# Mutating a nanobody against ribosomal protein bS20

The nanobody covers a helical surface of bacterial small ribosomal subunit protein bS20, where basic side chains, an acidic patch and exposed leucine and methionine lie close together. Every structure and outcome described here is computed, not measured.

Target sequence: MPLHGSAAKRHRQSEKRRLRNKMVKTRVRSSTRRFLEFVDEKAGEEAQNQYREVSSLLDRAVSKGVLHKNTAARKKRRLHKMLVSLR

Starting nanobody: EVQLVESGGGLVQPGGSLRLSCTASGMDFYIRAMGWYRQAPGNQRELAATISRRGSTEYADSVKGRFTISRDKNTVYLQMNSLKPEDTAVYYCHLEAVPDDGEESDYWGQGTQVTVSS

Modelled complex:
Amino acid sequence: MPLHGSAAKRHRQSEKRRLRNKMVKTRVRSSTRRFLEFVDEKAGEEAQNQYREVSSLLDRAVSKGVLHKNTAARKKRRLHKMLVSLR
Amino acid sequence: EVQLVESGGGLVQPGGSLRLSCTASGMDFYIRAMGWYRQAPGNQRELAATISRRGSTEYADSVKGRFTISRDKNTVYLQMNSLKPEDTAVYYCHLEAVPDDGEESDYWGQGTQVTVSS
């Protein structure tokens, strides 16, 4: 039976939020893997540009409540360390 | 938790062949390289073969032309032909990877015994 009333509204909004959170996390993961590919290719300028994109996606994920700020900060530090060592 | 499961070791006569395999599982990670190191009794662990994410291979001089490394996704294989008694060792699967939540790290299997004896 379909849900109705306030219970149905809560279910639809919970489902929408779950899907949005999954899409945000997937985009962070895909962007991170692209960064790692540029690092492995020694493509310094492309890696730096991709780092900026990953960093922006992480900041937005924190703003949306998808990631905790400490988690995003740790990931930024790890990726930045790889970028710096690329020299 | 990363798990590396090796198989394919055993006892073989000189000139024989064995095929090792190793599958990495347990989390999402970006694989940089996989490979095989070996350790004979009383010796230090040494590289046998590696394969990078993009397919570039490297072999120890002592195995060139006899061993072939290949990879399919999270599984690495080592085809060992023309085996010699000097190849007798424990062979360890090696994974160099970046987990989604962690720093780049090296991971090691438990090892599989290869014995080449007449």
């Amino acid at each position: 039976m379909p849900l109705h009333g306030s219970a149905a509204k809560r279910h639809r909004q919970s489902e929408k939020r779950r899907l949005r959170n999954k899409m945000v996390k997937t985009r962070v993961r895909s962007s991170t893997r692209r960064f790692l590919e540029f690092v492995d290719e020694k493509a310094g300028e492309e890696a730096q540009n991709q780092y900026r994109e990953v960093s922006s996606l992480l900041d937005r994920a924190v703003s949306k409540g998808v990631l905790h700020k400490n988690t995003a900060a740790r990931k930024k530090r790890r990726l930045h360390k790889m970028l710096v060592s690329l020299r | 938790e990363v798990q590396l499961v090796e198989s394919g070791g055993g006892l073989v006569q000189p000139g024989g062949s064995l095929r090792l395999s190793c599958t990495a599982s347990g989390m999402d990670f970006y694989i940089r390289a996989m490979g095989w190191y070996r350790q004979a009794p009383g010796n230090q662990r040494e590289l046998a073969a590696t394969i990078s994410r993009r397919g570039s291979t490297e072999y120890a001089d002592s195995v060139k032309g006899r061993f072939t490394i290949s990879r399919d996704k999270n599984t690495v294989y080592l085809q060992m032909n023309s085996l010699k008694p000097e190849d007798t060792a424990v062979y360890y699967c090696h994974l160099e990877a970046v987990p989604d939540d962690g720093e780049e790290s090296d991971y090691w299997g438990q090892g599989t015994q290869v014995t080449v004896s007449s």

Numbering runs sequentially along each chain, without an antibody numbering scheme. All mutations are in the binder, and each trial is compared with the parent sequence, the best design up to that point.

## Trial 1

Lysine in place of Glu58 in CDR2 leaves predicted binding about the same. Neither side chain makes a lasting contact with the target, which probably explains why the charge reversal is tolerated. The starting design remains the parent sequence.

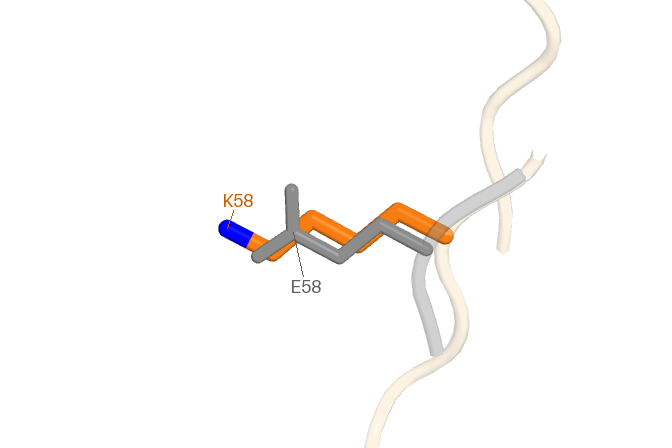
Lysine in place of Glu58, with no target residue near enough to draw; close-ups show old side chains in gray, new ones in orange and target residues in blue. In every panel, a dashed line is a polar contact in that particular model; some don't hold up in repeat predictions, and the text doesn't count them.

## Trial 2

With lysine in place of Arg54 in CDR2, the design comes out level in the prediction. Lysine gives up arginine's packing against target Glu41 but keeps the salt bridge, suggesting that either positive side chain serves here. Arg54 stays.

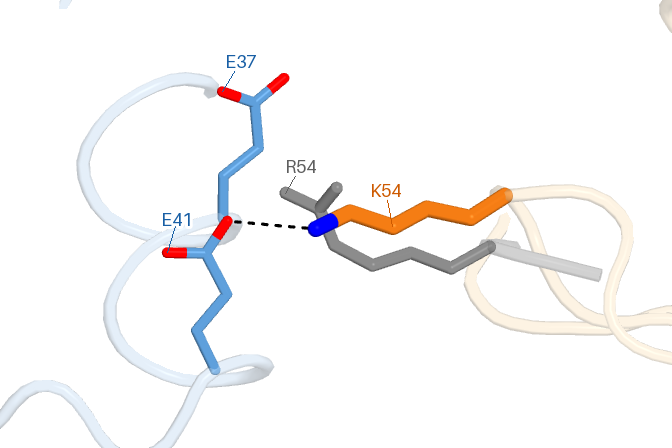
Lysine in place of Arg54, with target Glu37 and Glu41.

## Trial 3

Phenylalanine in place of Asp28, lysine in place of Arg32 and leucine in place of Arg54 give a design expected to be a much weaker binder. In the parent sequence, Asp28 of CDR1 grazes target Arg33, while Arg32 (CDR1) and Arg54 form salt bridges with target Asp40 and Glu41. Leucine cannot pair with an acid, but the variant has no reliable pose, and no single mutation can be blamed.

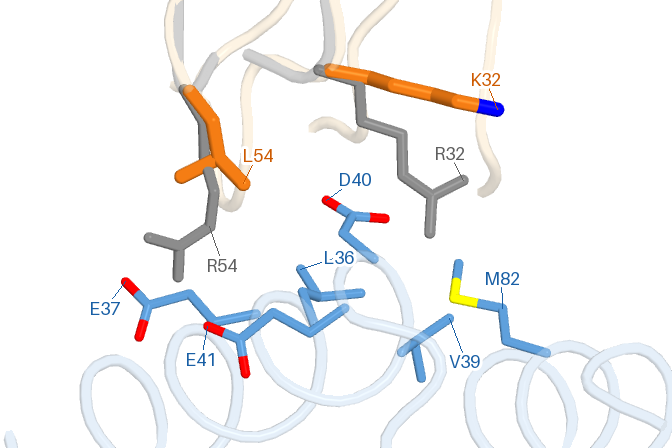
Lysine in place of Arg32 and leucine in place of Arg54, overlaid on the parent's pose near target Asp40 and Glu41.

## Trial 4

Glutamate in place of Arg32, proline in place of Asp100 and glycine in place of Asp101 come out far behind in the prediction. In the parent's CDR3, Asp100 pairs with target Arg29 and makes a backbone hydrogen bond to target Lys75, and Asp101 makes one to target Arg78. The mutations remove the charge facing target Arg29 and would put an acid beside target Asp40. Either could matter, but the model settles on no pose.

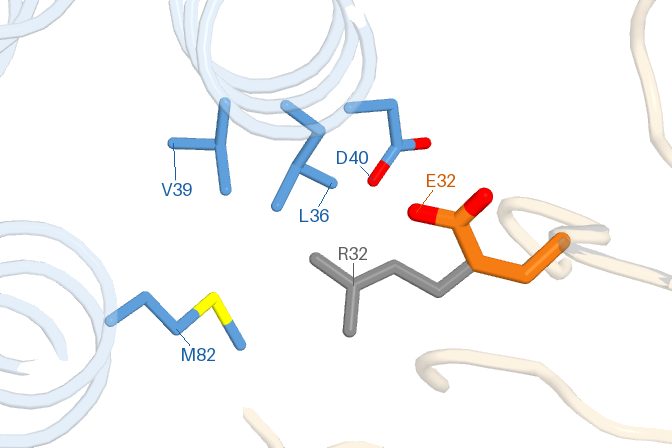
Glutamate in place of Arg32, overlaid on the parent's pose near target Leu36, Val39, Asp40 and Met82.

## Trial 5

Glutamate in place of Gly102 in CDR3 makes the design far less likely to bind, by the model. Glycine only brushes target Arg78. An acid might seem a natural partner for that arginine, yet the pose becomes uncertain, perhaps because the loop has no room for a long side chain.

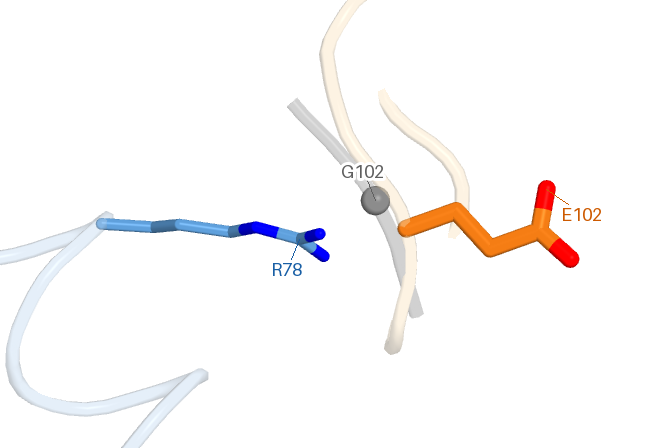
Glutamate in place of Gly102, with target Arg78.

## Trial 6

With asparagine in place of Tyr30 in CDR1, predicted binding is much weaker. Tyrosine lies against target Arg33, Leu36, Glu37 and Asp40, and hydrogen bonds to Asp40. Asparagine is probably too small to cover that patch, and no dependable pose emerges.

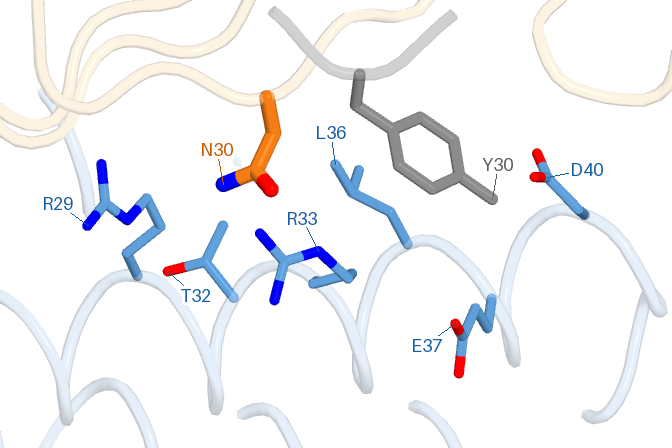
Asparagine in place of Tyr30, with target Arg33, Leu36, Glu37 and Asp40.

## Trial 7

Tryptophan in place of Tyr30, lysine in place of Gly102 and asparagine in place of Glu104 come out behind in the prediction. Tryptophan lacks tyrosine's hydroxyl, lysine would add a long cation near target Arg78, and Glu104 of CDR3 has no stable contact to lose. With the pose unresolved, their effects cannot be separated.

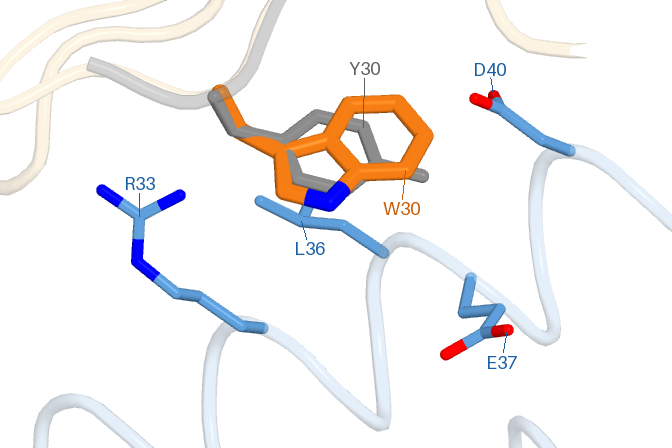
Tryptophan in place of Tyr30, with target Arg33, Leu36, Glu37 and Asp40.

## Trial 8

Arginine in place of Tyr30 is expected to give a much weaker binder. It could in principle pair with target Glu37 or Asp40, but the model cannot place the variant reliably. A flexible cation seems a poor substitute for a flat ring over target Leu36 and Arg33.

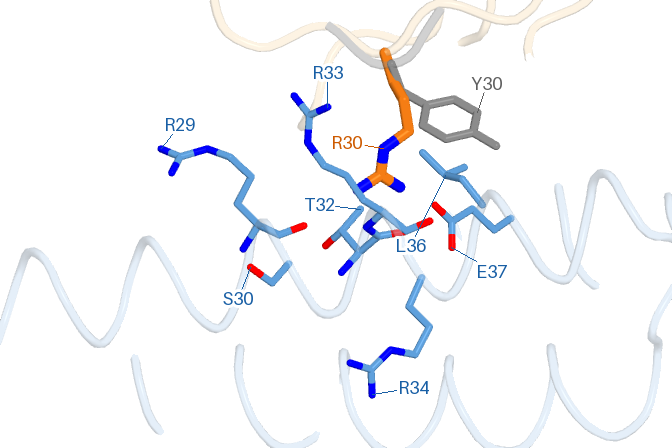
Arginine in place of Tyr30, overlaid on the parent's pose near target Arg33, Leu36 and Glu37.

## Trial 9

Isoleucine in place of Tyr30 falls far behind in the prediction, again without a trustworthy pose. It offers neither a ring nor a hydrogen-bonding side chain for target Asp40, so hydrophobicity alone appears insufficient.

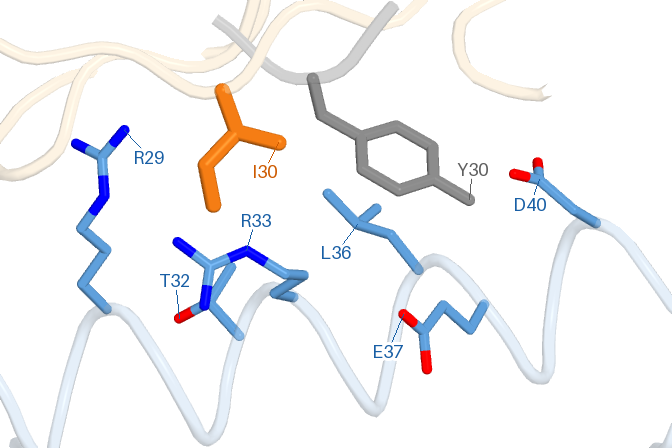
Isoleucine in place of Tyr30, with target Arg33, Leu36, Glu37 and Asp40.

## Trial 10

With asparagine in place of Arg32, aspartate in place of Gly102 and tryptophan in place of Glu103, the design is far less likely to bind, by the model. The charge that pairs with target Asp40 disappears, and CDR3 grows bulkier where Glu103 rests against target Arg78. The pose is too uncertain to show which mutation matters.

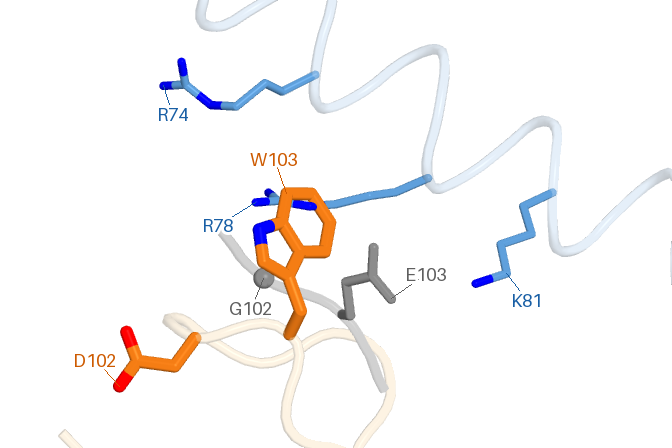
Tryptophan in place of Glu103 and aspartate in place of Gly102, overlaid on the parent's pose near target Arg74, Arg78 and Lys81.

## Trial 11

Glutamine in place of Gly102 makes predicted binding weaker. Glycine's light touch on target Arg78 gives way to an unsettled pose. Since glutamine is a neutral counterpart of glutamate, negative charge alone is unlikely to explain Trial 5, and their shared length is a plausible cause.

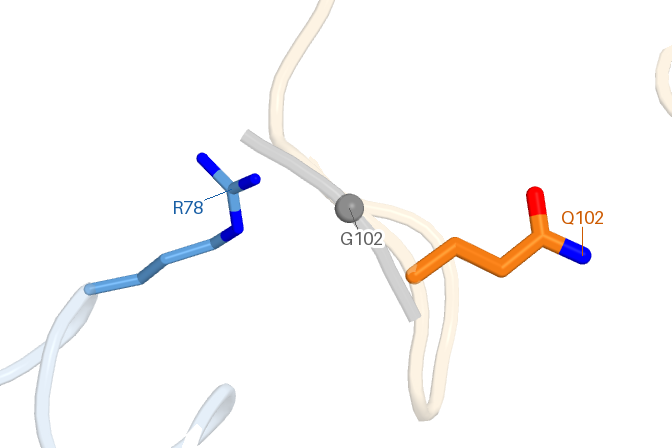
Glutamine in place of Gly102, with target Arg78.

## Trial 12

Methionine in place of Phe29, tryptophan in place of Tyr30 and aspartate in place of Gly102 yield what is expected to be a weaker binder. Phe29 of CDR1 only skims target Arg33, whereas Tyr30 packs broadly. The variant has no clear pose, and the other mutations disturb positions already seen to be sensitive, so little can be said about methionine. The starting design is still the parent sequence.

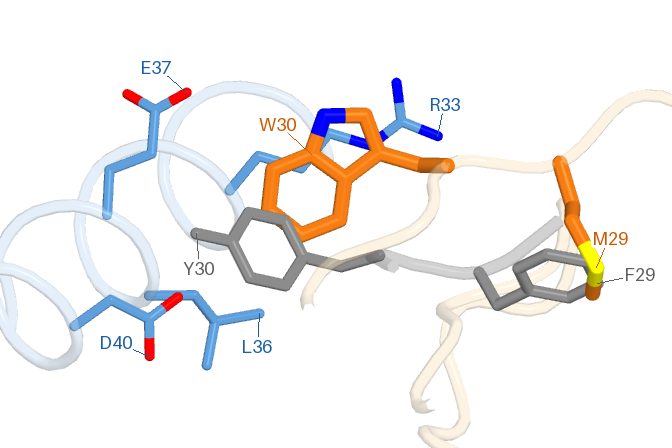
Tryptophan in place of Tyr30 and methionine in place of Phe29, with target Arg33, Leu36, Glu37 and Asp40.

## Trial 13

Proline in place of Phe29 comes out ahead in the prediction. Like phenylalanine, it hardly meets target Arg33. However, binder Asp28 gains backbone hydrogen bonds to target Arg29 and Arg33, while binder Arg54 loses its salt bridge to target Glu41. Proline's restricted backbone may help by reshaping CDR1. This design becomes the parent sequence.

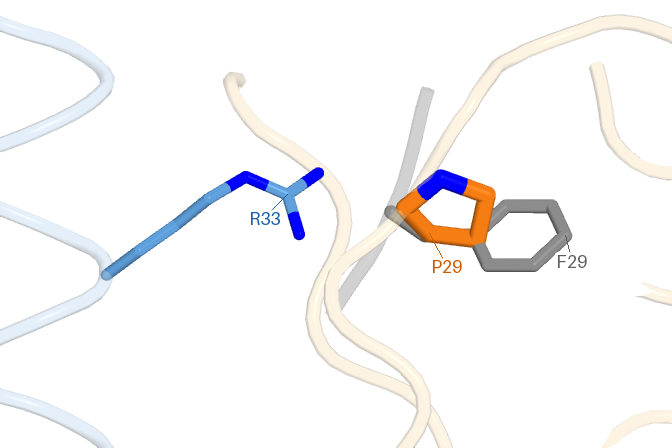
Proline in place of Phe29, with target Arg33.

## Trial 14

With alanine in place of Gly102, predicted binding is much stronger. Alanine nestles against target Arg78 and Leu79, where glycine made only glancing contact, and binder Glu103 gains a salt bridge to Arg78. A methyl group seems to fill a space too tight for glutamate or glutamine, although those were tried with Phe29 present. Ala102 joins Pro29 in the parent sequence.

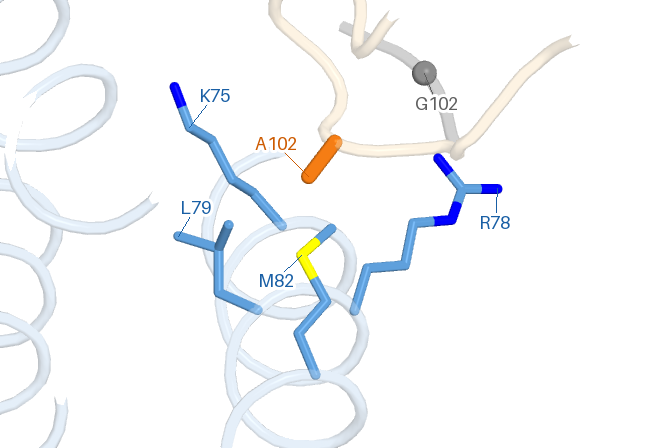
Alanine in place of Gly102, with the previous binder overlaid on the new pose near target Lys75, Arg78, Leu79 and Met82.

## Trial 15

Glutamate in place of Asp100 makes the design far less likely to bind, by the model. The salt bridge to target Arg29 survives, but the backbone hydrogen bond to target Lys75 is lost, as is the one between binder Asp28 and target Arg29. With this parent sequence, the longer side chain may nudge the loops out of position. Asp100 stays.

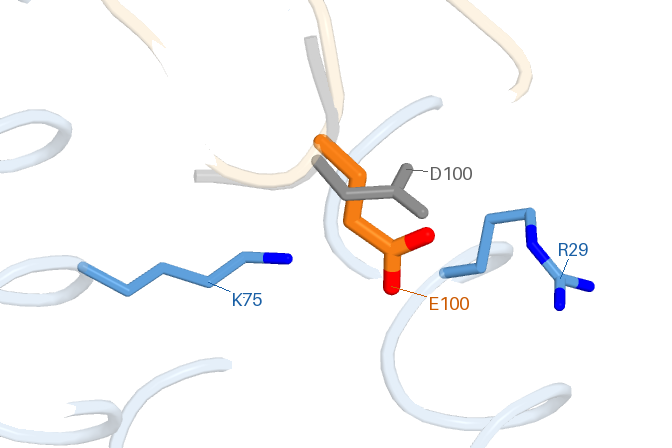
Glutamate in place of Asp100, with target Arg29 and Lys75.

## Trial 16

Phenylalanine in place of Pro29, glutamate in place of Asp100 and arginine in place of Glu103 together come out ahead in the prediction. The restored Phe29 now packs against target Arg29, Thr32 and Arg33, with a backbone hydrogen bond to Arg33. Glu100 packs and pairs with target Arg29 while keeping the backbone bond to target Lys75. Binder Tyr30 gains packing on target Asp40 and a hydrogen bond to the backbone of target Leu36.

These gains apparently outweigh the loss of binder Asp28's backbone bonds and the exchange of Glu103's salt bridge for like-charge packing against target Arg78. No mutation can take sole credit, but the contrast with Trial 15 suggests that the effect of Glu100 depends on the residues around it. All three mutations enter the parent sequence.

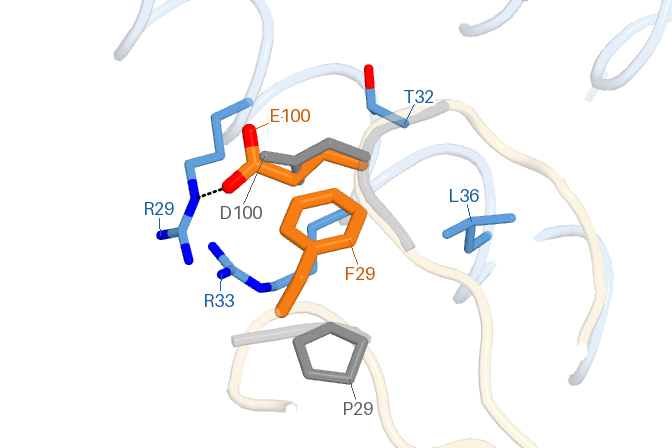
Phenylalanine in place of Pro29 and glutamate in place of Asp100, with target Arg29, Thr32, Arg33 and Leu36.

## Trial 17

Tyrosine in place of Arg103 is expected to give a weaker binder. It still packs against target Arg78 and removes the closeness of like charges, so the contacts do not explain the result. Arg103 stays.

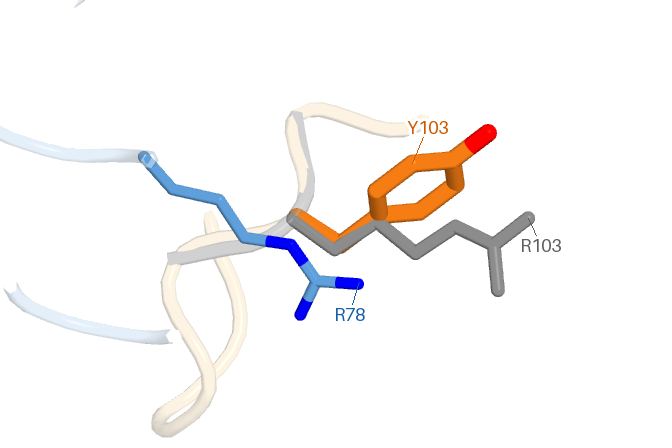
Tyrosine in place of Arg103, with target Arg78.

## Trial 18

With lysine in place of Arg53 in CDR2, predicted binding is much weaker. Arginine forms a salt bridge with target Glu37 despite lying near target Arg33. Lysine holds no lasting contact, and the binder shifts on the target. Arginine's reach and broad guanidinium group seem to matter more here than at position 54, and Arg53 stays.

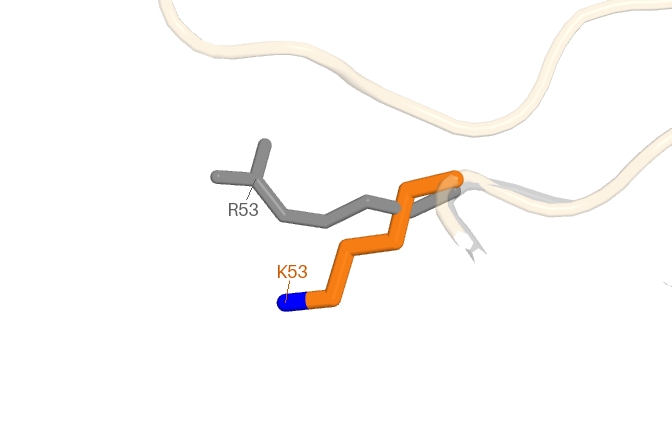
Lysine in place of Arg53, with the previous binder overlaid on the new pose and no target residue near enough to draw.

## Trial 19

Phenylalanine in place of Tyr30, leucine in place of Glu100 and valine in place of Ala102 come out far behind in the prediction. Phe30 packs only against target Leu36 and Glu37 and lacks tyrosine's hydrogen bonds. Leu100 keeps the backbone bond to target Lys75 and packs against target Arg29, Thr32 and Arg33, but cannot form a salt bridge. Val102 meets target Lys75 instead of Arg78 and Leu79. Binder Phe29 also loses packing and its backbone bond. Any of these losses could contribute, and the parent sequence stands.

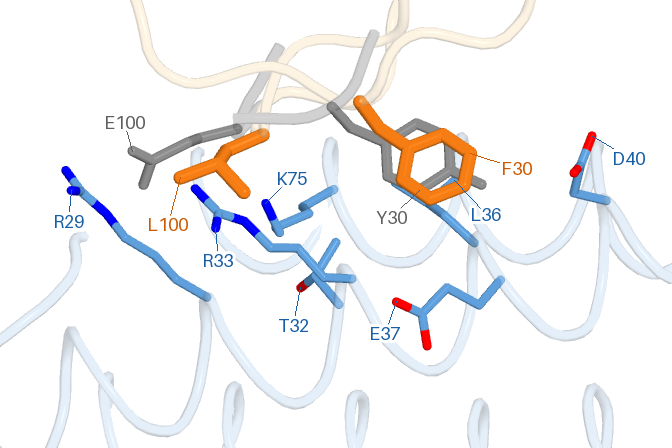
Phenylalanine in place of Tyr30 and leucine in place of Glu100, with target Arg29, Leu36, Glu37, Asp40 and Lys75.

## The resulting design

The best design is that of Trial 16, which differs from the start by Glu100, Ala102 and Arg103. It has a confidently modelled interface and is expected to be a much stronger binder than the starting nanobody.

Final sequence: EVQLVESGGGLVQPGGSLRLSCTASGMDFYIRAMGWYRQAPGNQRELAATISRRGSTEYADSVKGRFTISRDKNTVYLQMNSLKPEDTAVYYCHLEAVPEDARESDYWGQGTQVTVSS

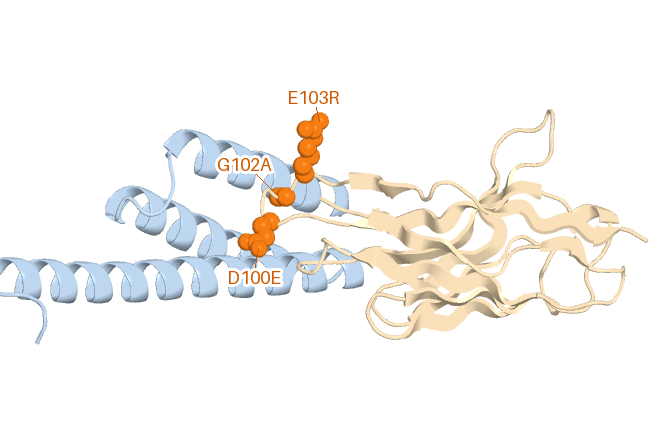
The final complex, with the target in pale blue, the binder in pale orange and side chains that differ from the start as orange spheres.

## What this target wants from a binder

The predictions favor tyrosine at binder position 30, with its ring over target Arg33, Leu36 and Glu37 and a hydrogen bond to target Asp40. They also favor alanine at 102, tucked against target Arg78 and Leu79. Binder Phe29 and Val98 add packing around target Thr32 and Leu36.

Around this core, the favored design largely complements the target's charges. Binder Arg32, Arg53 and Arg54 pair with target Asp40, Glu37 and Glu41, respectively. Position 53 prefers arginine to lysine, while 54 accepts either, and Arg32 is never mutated alone. Binder Asp28 and Glu100 pair with target Arg29, and binder Asp101 with target Arg78. Charge is not a complete guide, since arginine outperforms tyrosine at 103 even beside target Arg78.

The predictions argue against replacing Tyr30, putting long side chains at 102, or assuming that a swap preserving charge is harmless. Positions 29, 100 and 103 are best judged together, because glutamate at 100 is unfavorable as a lone mutation but belongs to the best combination.